The starting design is a 63-residue, arginine-rich minibinder with a long N-terminal loop followed by two helices. It has no reliable modelled placement on its target, an ECF-subfamily RNA polymerase sigma-70 factor from Chitinophagaceae (possibly a single domain of it).

Target sequence: MTSESIDNQLMFRVKEGNLDQMGLLFDRHHRSLYGFFYHNTGLKNESEDLVQTVFMNMIRSRATFTGSHKFETWMYTIARNALKDHYRKNKRSAGFVDADEVTSQLKDSAEADDKIHRKEEERLLKKALELLNETDRELIILSRYQEMKYQEIAVLMNLSEGAIKVRIHRAVKQLKENYLQLSHKTILS

Starting design: MPRLLRFLRDPRDLRNRREFEEFERRFFRELERQFGEGGNRREYREFRRMFTGLFRRWRREFE

Computed backbone of the complex, before any changes:
Amino acid sequence: MTSESIDNQLMFRVKEGNLDQMGLLFDRHHRSLYGFFYHNTGLKNESEDLVQTVFMNMIRSRATFTGSHKFETWMYTIARNALKDHYRKNKRSAGFVDADEVTSQLKDSAEADDKIHRKEEERLLKKALELLNETDRELIILSRYQEMKYQEIAVLMNLSEGAIKVRIHRAVKQLKENYLQLSHKTILS
Amino acid sequence: MPRLLRFLRDPRDLRNRREFEEFERRFFRELERQFGEGGNRREYREFRRMFTGLFRRWRREFE
């Protein structure tokens, strides 16, 4: 039984009234959803709230899951809506951005030098992502971090797979340019 | 609605069943405090049911 088949079965059980089965979907997906929100927003606490919002909204909207697409695609439809609402609310609260830096929990002293380099690379990548427009950032995160197939992203965004490939290529190019510019600035400073 | 509890930690990293049960009690007390009187009672009951099933599954890992 595939991972995708398990998700669909669990969600059909939720629709039948077995709401505790949504807890199994939480266990399977909450970390990847957190990553999606954190990579898009850079905000730890808000990303936790958004994950919880998605699960509440999946319960509210459970009738809309038909199985015509994978559970994960349906889940990310709801996640994208939550992300858009988050951006709209934070736009009204101008200048209220949590610039929290993520620190790795590495314990070995041999890894201390690697940890410093990885921390700097992660910081630069986070900043490079922040310089992208919201759509380009989301496309990179869905394709590279969540490893969604382009066909699935096309369904999610109601675009052709060809259009998705072109937009992701452009977004990756822009991300690389942003990262190199930030890298060069860090070396000079 | 104010922010729900901090990111739910995976309590399977706790050392023993007693610590797990203490975490579980604290989690549901906080969930009820944030949702029980000031929120939508249907949403609280559904969300509570979701987490009840999850903690029951996690508890088995200490048996």
């Amino acid at each position: 039984m595939t991972s995708e088949s398990i998700d669909n079965q669990l969600m059909f059980r939720v629709k039948e009234g077995n709401l505790d089965q949504m807890g199994l979907l939480f266990d399977r997906h909450h970390r990847s959803l957190y990553g999606f929100f954190y990579h898009n927003t850079g905000l730890k606490n808000e990303s936790e709230d958004l994950v919880q919002t998605v699960f509440m909204n999946m319960i509210r909207s459970r009738a809309t899951f038909t199985g015509s697409h994978k559970f994960e695609t349906w889940m990310y439809t709801i996640a994208r809506n939550a992300l858009k609402d988050h951006y709209r609310k934070n736009k009204r609260s101008a200048g209220f951005v949590d610039a929290d830096e993520v620190t790795s929990q590495l314990k070995d002293s041999a890894e201390a030098d690697d940890k410093i380099h990885r921390k700097e690379e992660e910081r630069l990548l986070k900043k490079a992502l922040e310089l992208l427009n919201e759509t380009d950032r989301e496309l990179i995160i869905l394709s590279r971090y969540q490893e969604m197939k382009y066909q699935e992203i096309a369904v999610l965004m109601n675009l052709s797979e060809g259009a998705i490939k072109v937009r992701i290529h452009r977004a990756v190019k822009q991300l690389k340019e942003n990262y190199l510019q930030l890298s060069h600035k860090t070396i000079l400073s | 609605m104010p922010r729900l509890l901090r990111f739910l930690r995976d309590p399977r990293d706790l050392r023993n069943r007693r610590e797990f049960e203490e975490f579980e009690r604290r989690f549901f007390r906080e969930l009820e405090r944030q949702f029980g009187e000031g929120g939508n009672r249907r949403e609280y009951r559904e969300f509570r049911r979701m987490f009840t099933g999850l903690f029951r599954r996690w508890r088995r890992e200490f048996e």

Nothing here is measured: all structures and binding effects come from computational prediction. Each step mutates the binder and is compared with the running best, initially the starting design.

Step 1 combines L5F in the loop, F35L in helix 1, and E46N and F47P in helix 2. Together they render the binder less potent in the prediction. Proline in a helix is a plausible liability, but neither version docks convincingly, so no single mutation can be blamed.

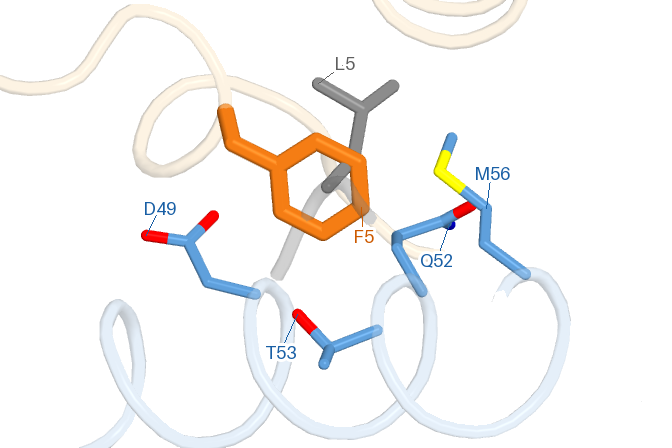
L5F near target D49, Q52, T53 and M56, with the old binder overlaid on the new pose; in the close-ups, old side chains are gray, new ones orange and target residues blue. Only one of the repeated predictions is pictured each time, with dashes for its possible hydrogen bonds; the description keeps to bonds found in a majority of the models.

Step 2 is F47N. As far as predicted binding goes, it is detrimental. A small polar amide replaces an aromatic ring on helix 2, perhaps removing useful hydrophobic surface, though there are no dependable contacts to check.

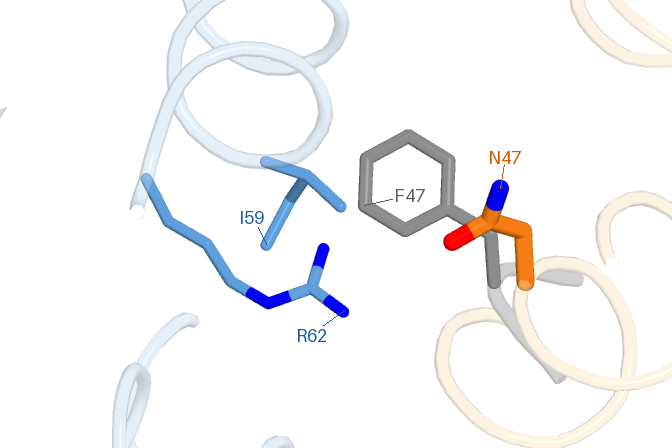
F47N with target I59 and R62, the old binder overlaid on the new pose.

Step 3 is E43V, and modelled binding deteriorates. Helix 2 loses a negative charge and gains a β-branched residue less suited to helices. The placement stays uncertain, so either could matter.

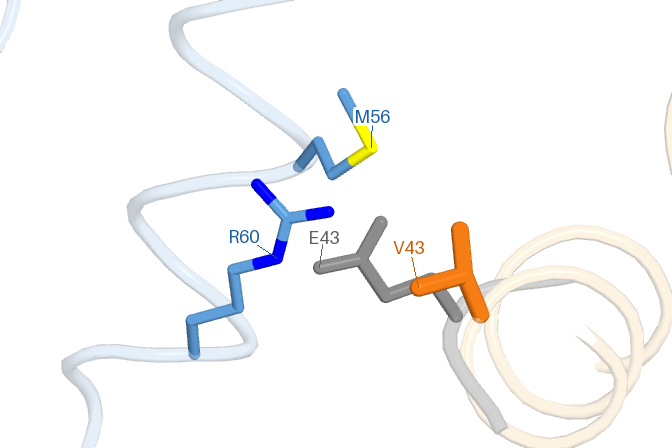
E43V with target M56 and R60.

Step 4 tries L4W, which is predicted to underperform the running best. The large indole in the loop gives the binder no settled place on the target.

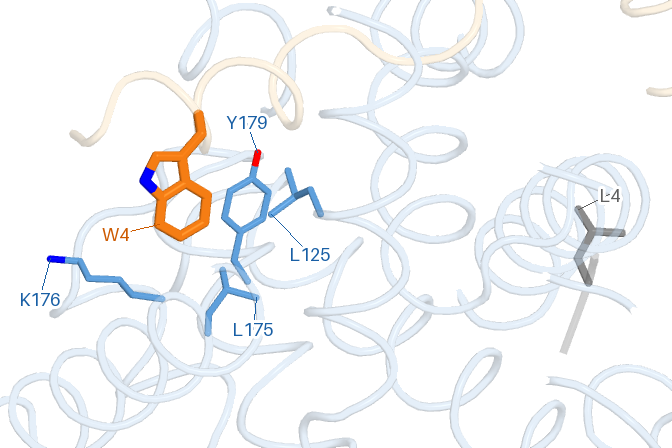
L4W with target L125, L175, K176 and Y179, the old binder overlaid on the new pose.

Step 5 brings L5H and D10N to the loop and M50R and L54V to helix 2. The predicted binding outlook is negative. The set reduces hydrophobic surface and makes an already basic binder more positive, but no trustworthy interface shows which change counts.

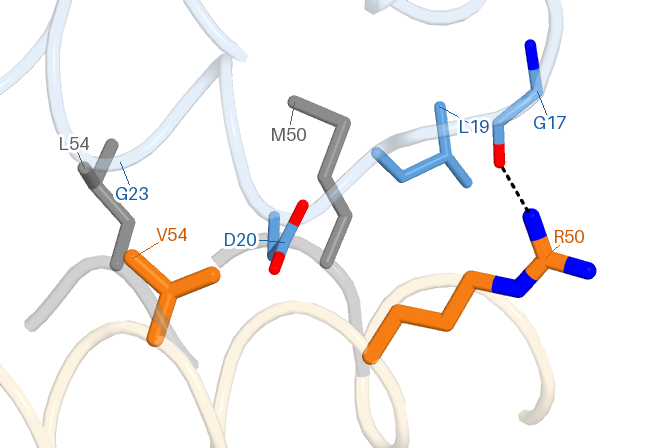
M50R and L54V with target G17, L19, D20 and G23, the old binder overlaid on the new pose.

Step 6, E46F, yields a binder expected to grip the target less firmly. Exchanging a helix 2 carboxylate for an aromatic ring leaves the docking unresolved.

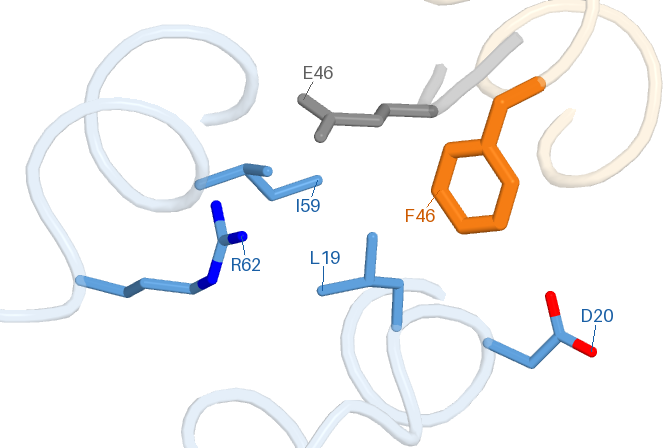
E46F with target L19, D20, I59 and R62.

Step 7 pairs R33S in helix 1 and E37N in the connecting loop with R41P and E43F in helix 2. These lower the binder's computed potency. Position 43 again loses its acid, but the other mutations and the uncertain pose obscure the cause.

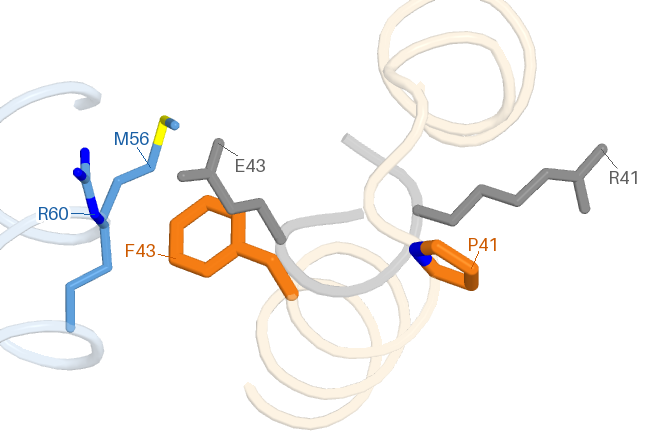
E43F and R41P with target M56 and R60.

Step 8 is R12Q, which is detrimental to predicted binding. The loop sheds a positive charge, and there are no reliable contacts to explain the decline.

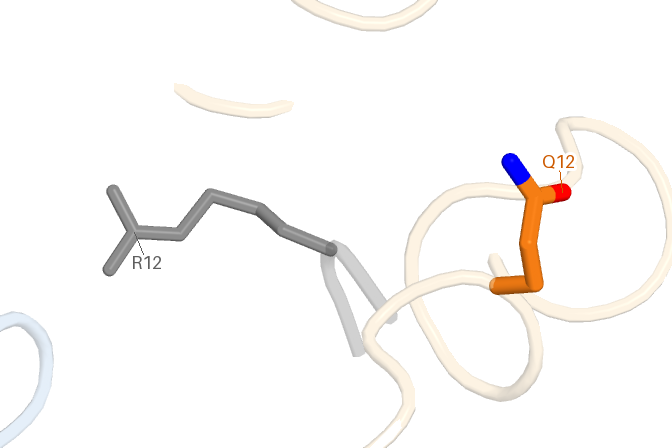
R12Q, the old binder overlaid on the new pose, with no target residue close enough to draw.

Step 9 tests F35L alone, and modelled binding worsens. Leucine keeps this helix 1 position hydrophobic but offers less surface, which may matter, although the pose is still unsettled. The starting design remains the running best.

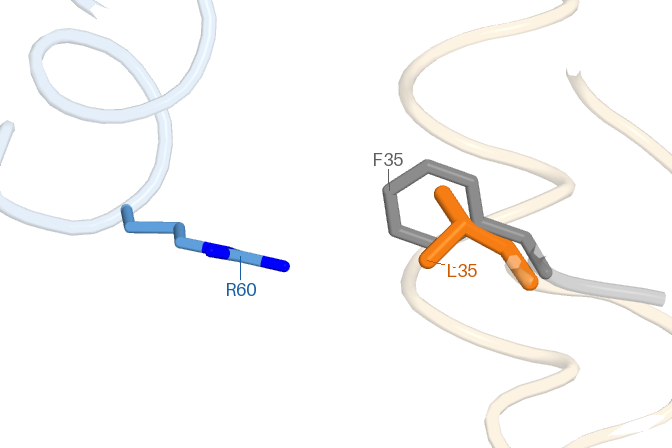
F35L with target R60, the old binder overlaid on the new pose.

Step 10 combines D10E in the loop, R26E in helix 1, and E43D and R57H in helix 2. This binder is predicted to outbind the running best by a wide margin. A defined interface now appears on a helical part of the target. Binder D43 forms a salt bridge with target R60, while binder H57 rests against target L24 and D27 and hydrogen-bonds to D27. Binder E10 and E26 make no persistent contact, though the lower net positive charge could help indirectly. The credit belongs to the set, and all four mutations are carried forward.

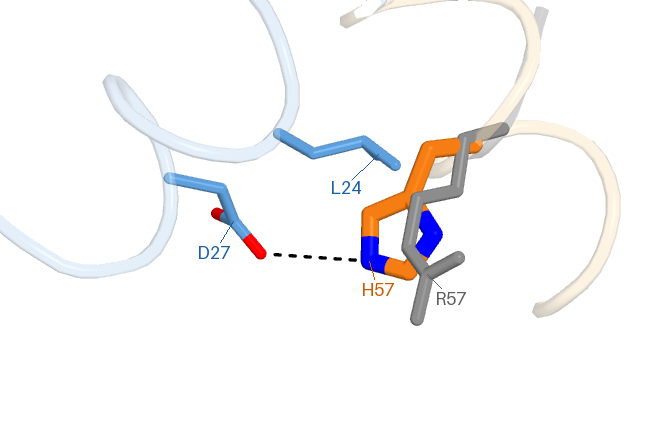
R57H with target L24 and D27.

Step 11 is R49E in helix 2, and its predicted binding outlook is positive. The arginine lay against target L19 and hydrogen-bonded to the backbone of target G17. The glutamate gives up that bond and touches target L19 and D20, putting like charges close together. That local chemistry does not explain a gain. Elsewhere, binder R9 picks up contacts with target Y34 and E48, so the benefit may be indirect. R49E is kept.

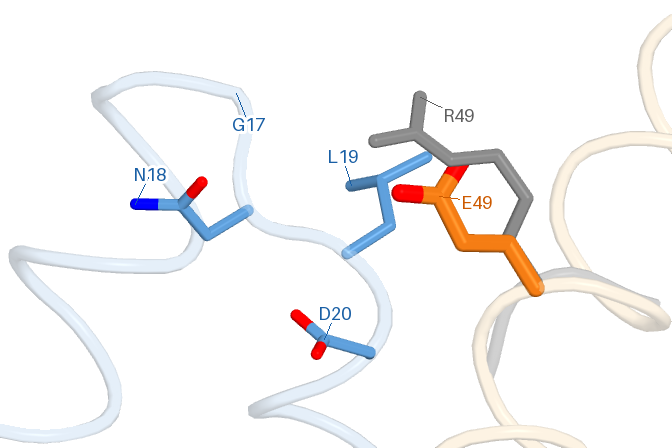
R49E with target G17, N18, L19 and D20.

Step 12 makes R6T in the loop and D43W, E49Y and M50Y in helix 2. The resulting binder is expected to grip far less firmly, and it no longer has a reliable pose. Binder R6 had hydrogen-bonded to target N45 and paired with target E48, and binder D43 had paired with target R60. Neither replacement can form a salt bridge. Binder M50 had nestled among target M22, F26, F55 and I59, where a rigid, polar-tipped tyrosine may fit poorly, and binder E49 had lain by target L19 and D20. Any of these changes could contribute, and the set is dropped.

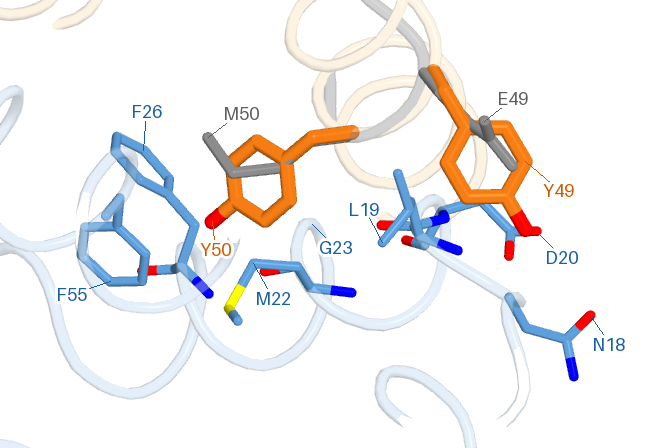
M50Y and E49Y overlaid on the earlier design's pose, with target N18, L19, D20, M22, G23, F26 and F55.

Step 13, F51L in helix 2, renders the binder much less potent in the prediction. The phenylalanine met target F26, whereas leucine makes no lasting contact. Binder F47 also loses its packing against target F55, and binder W58 its packing against target D27. A new backbone hydrogen bond between binder R6 and target E48 does not compensate. The ring probably helps seat the whole helix, so F51 stays.

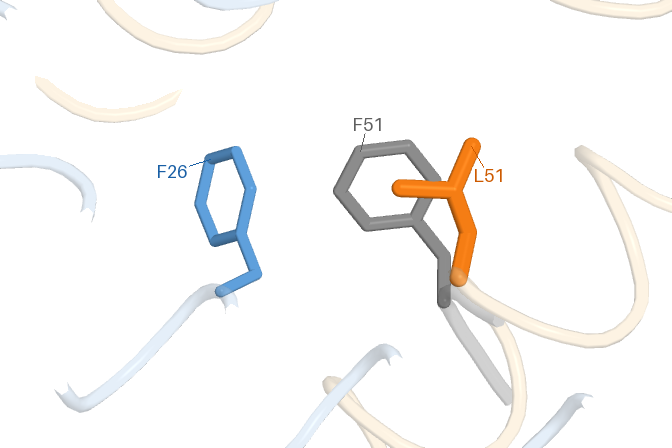
F51L with target F26.

Step 14 is E49L, which is beneficial for predicted binding. Leucine keeps the contact with target L19 and removes the negative charge beside target D20. All the side chains resolved here (arginine, glutamate and leucine) touch that target leucine, so a purely hydrophobic partner plausibly suits it best. The loop's contacts change too: binder R9 lets go of target Y34 and E48, while the backbones of binder P2, L4 and L5 gain hydrogen bonds to target Q52. E49L joins the running best.

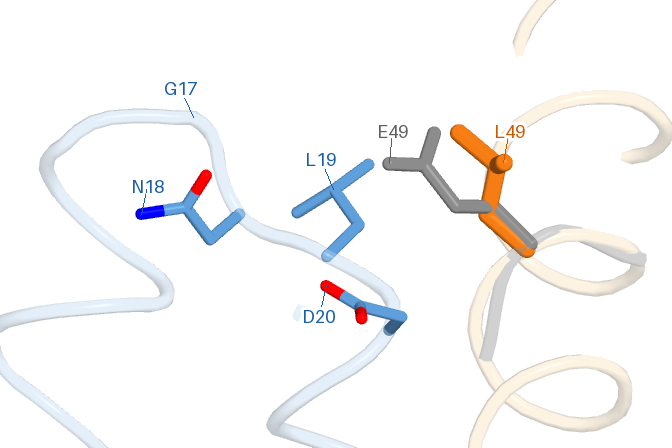
E49L with target G17, N18, L19 and D20.

Step 15 combines L8F in the loop with F47L, L54F and W58Y in helix 2. Modelled binding deteriorates sharply, and the placement becomes uncertain. Binder L8 had touched target F26, and binder F47 had covered target Q52, F55 and M56. Binder L54 had fitted against target G23, F26 and D27, and binder W58 had hydrogen-bonded to target D27. The swaps look conservative, but resizing them all at once likely spoils a close fit. Their separate effects are unknown, and none is kept.

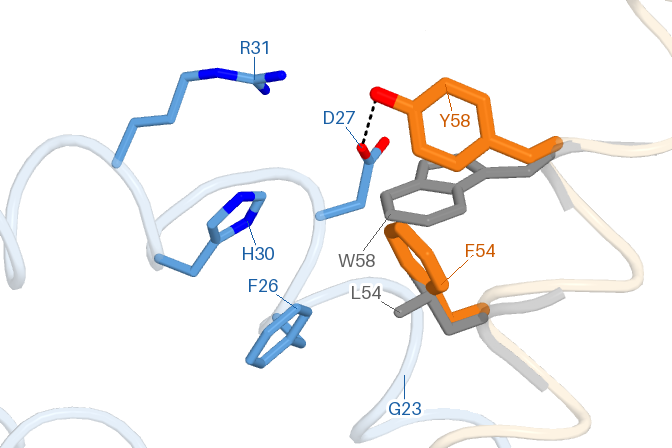
L54F and W58Y with target G23, F26, D27, H30 and R31.

Step 16 is R48Y in helix 2, and this binder is predicted to fall far short of the running best. Neither side chain consistently touches the target. Even so, binder R6 loses its packing on target E48 and its salt bridge to target D49, and binder E10 loses a hydrogen bond to target H30. The arginine may help position the loop, though the contacts do not show how. R48 is retained.

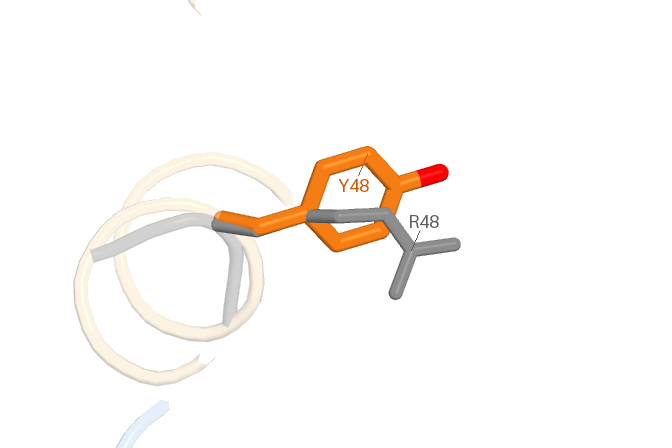
R48Y, with no target residue close enough to draw.

Step 17 is L14I in the loop, with a negative predicted outlook for binding. Neither isomer has a stable target contact, but binder R6 again loses its packing on target E48. Branching nearer the backbone may alter the loop's shape. L14 stays.

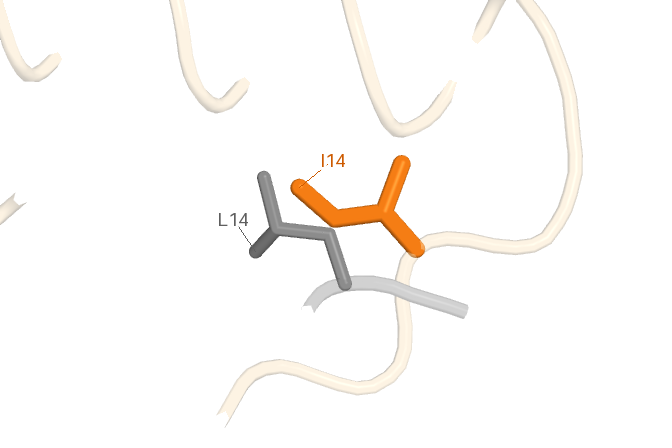
L14I, with no target residue close enough to draw.

The best design overall is the one from step 14, which differs from the start by D10E, R26E, E43D, R49L and R57H. It has a confidently modelled interface and is predicted to bind far better than the starting design.

Final design: MPRLLRFLREPRDLRNRREFEEFEREFFRELERQFGEGGNRRDYREFRLMFTGLFRHWRREFE

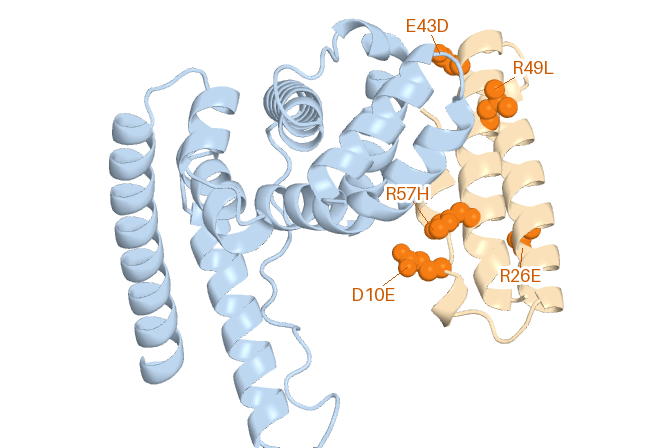
The whole final complex, with the target pale blue, the binder pale orange and side chains that differ from the start as orange spheres.

The predictions favor a binder that covers the target's hydrophobic patch with side chains of well-matched size. Binder F47 lies on target F55 and M56, with binder F35 also on M56. Flexible binder M50 fits among target M22, F55 and I59, and binder L5, L8 and L54 gather around target F26. The single mutations support phenylalanine at binder position 51 and an uncharged leucine at position 49, next to target L19.

Around this patch, the model favors complementary polar groups, although most are not tested individually in a defined pose. Acidic binder D43, E46 and E10 pair with target R60, R62 and R31, respectively. Basic binder R3 and R6 pair with target D49, and binder R56 with target D20. Binder H57 and W58 hydrogen-bond to target D27, and the binder's N-terminal backbone holds target Q52.

The predictions argue against shrinking the binder's aromatic residues, resizing several core residues together, or removing its salt-bridge partners. They also favor keeping binder R48 and L14, which make no steady target contact yet appear to support the loop that does.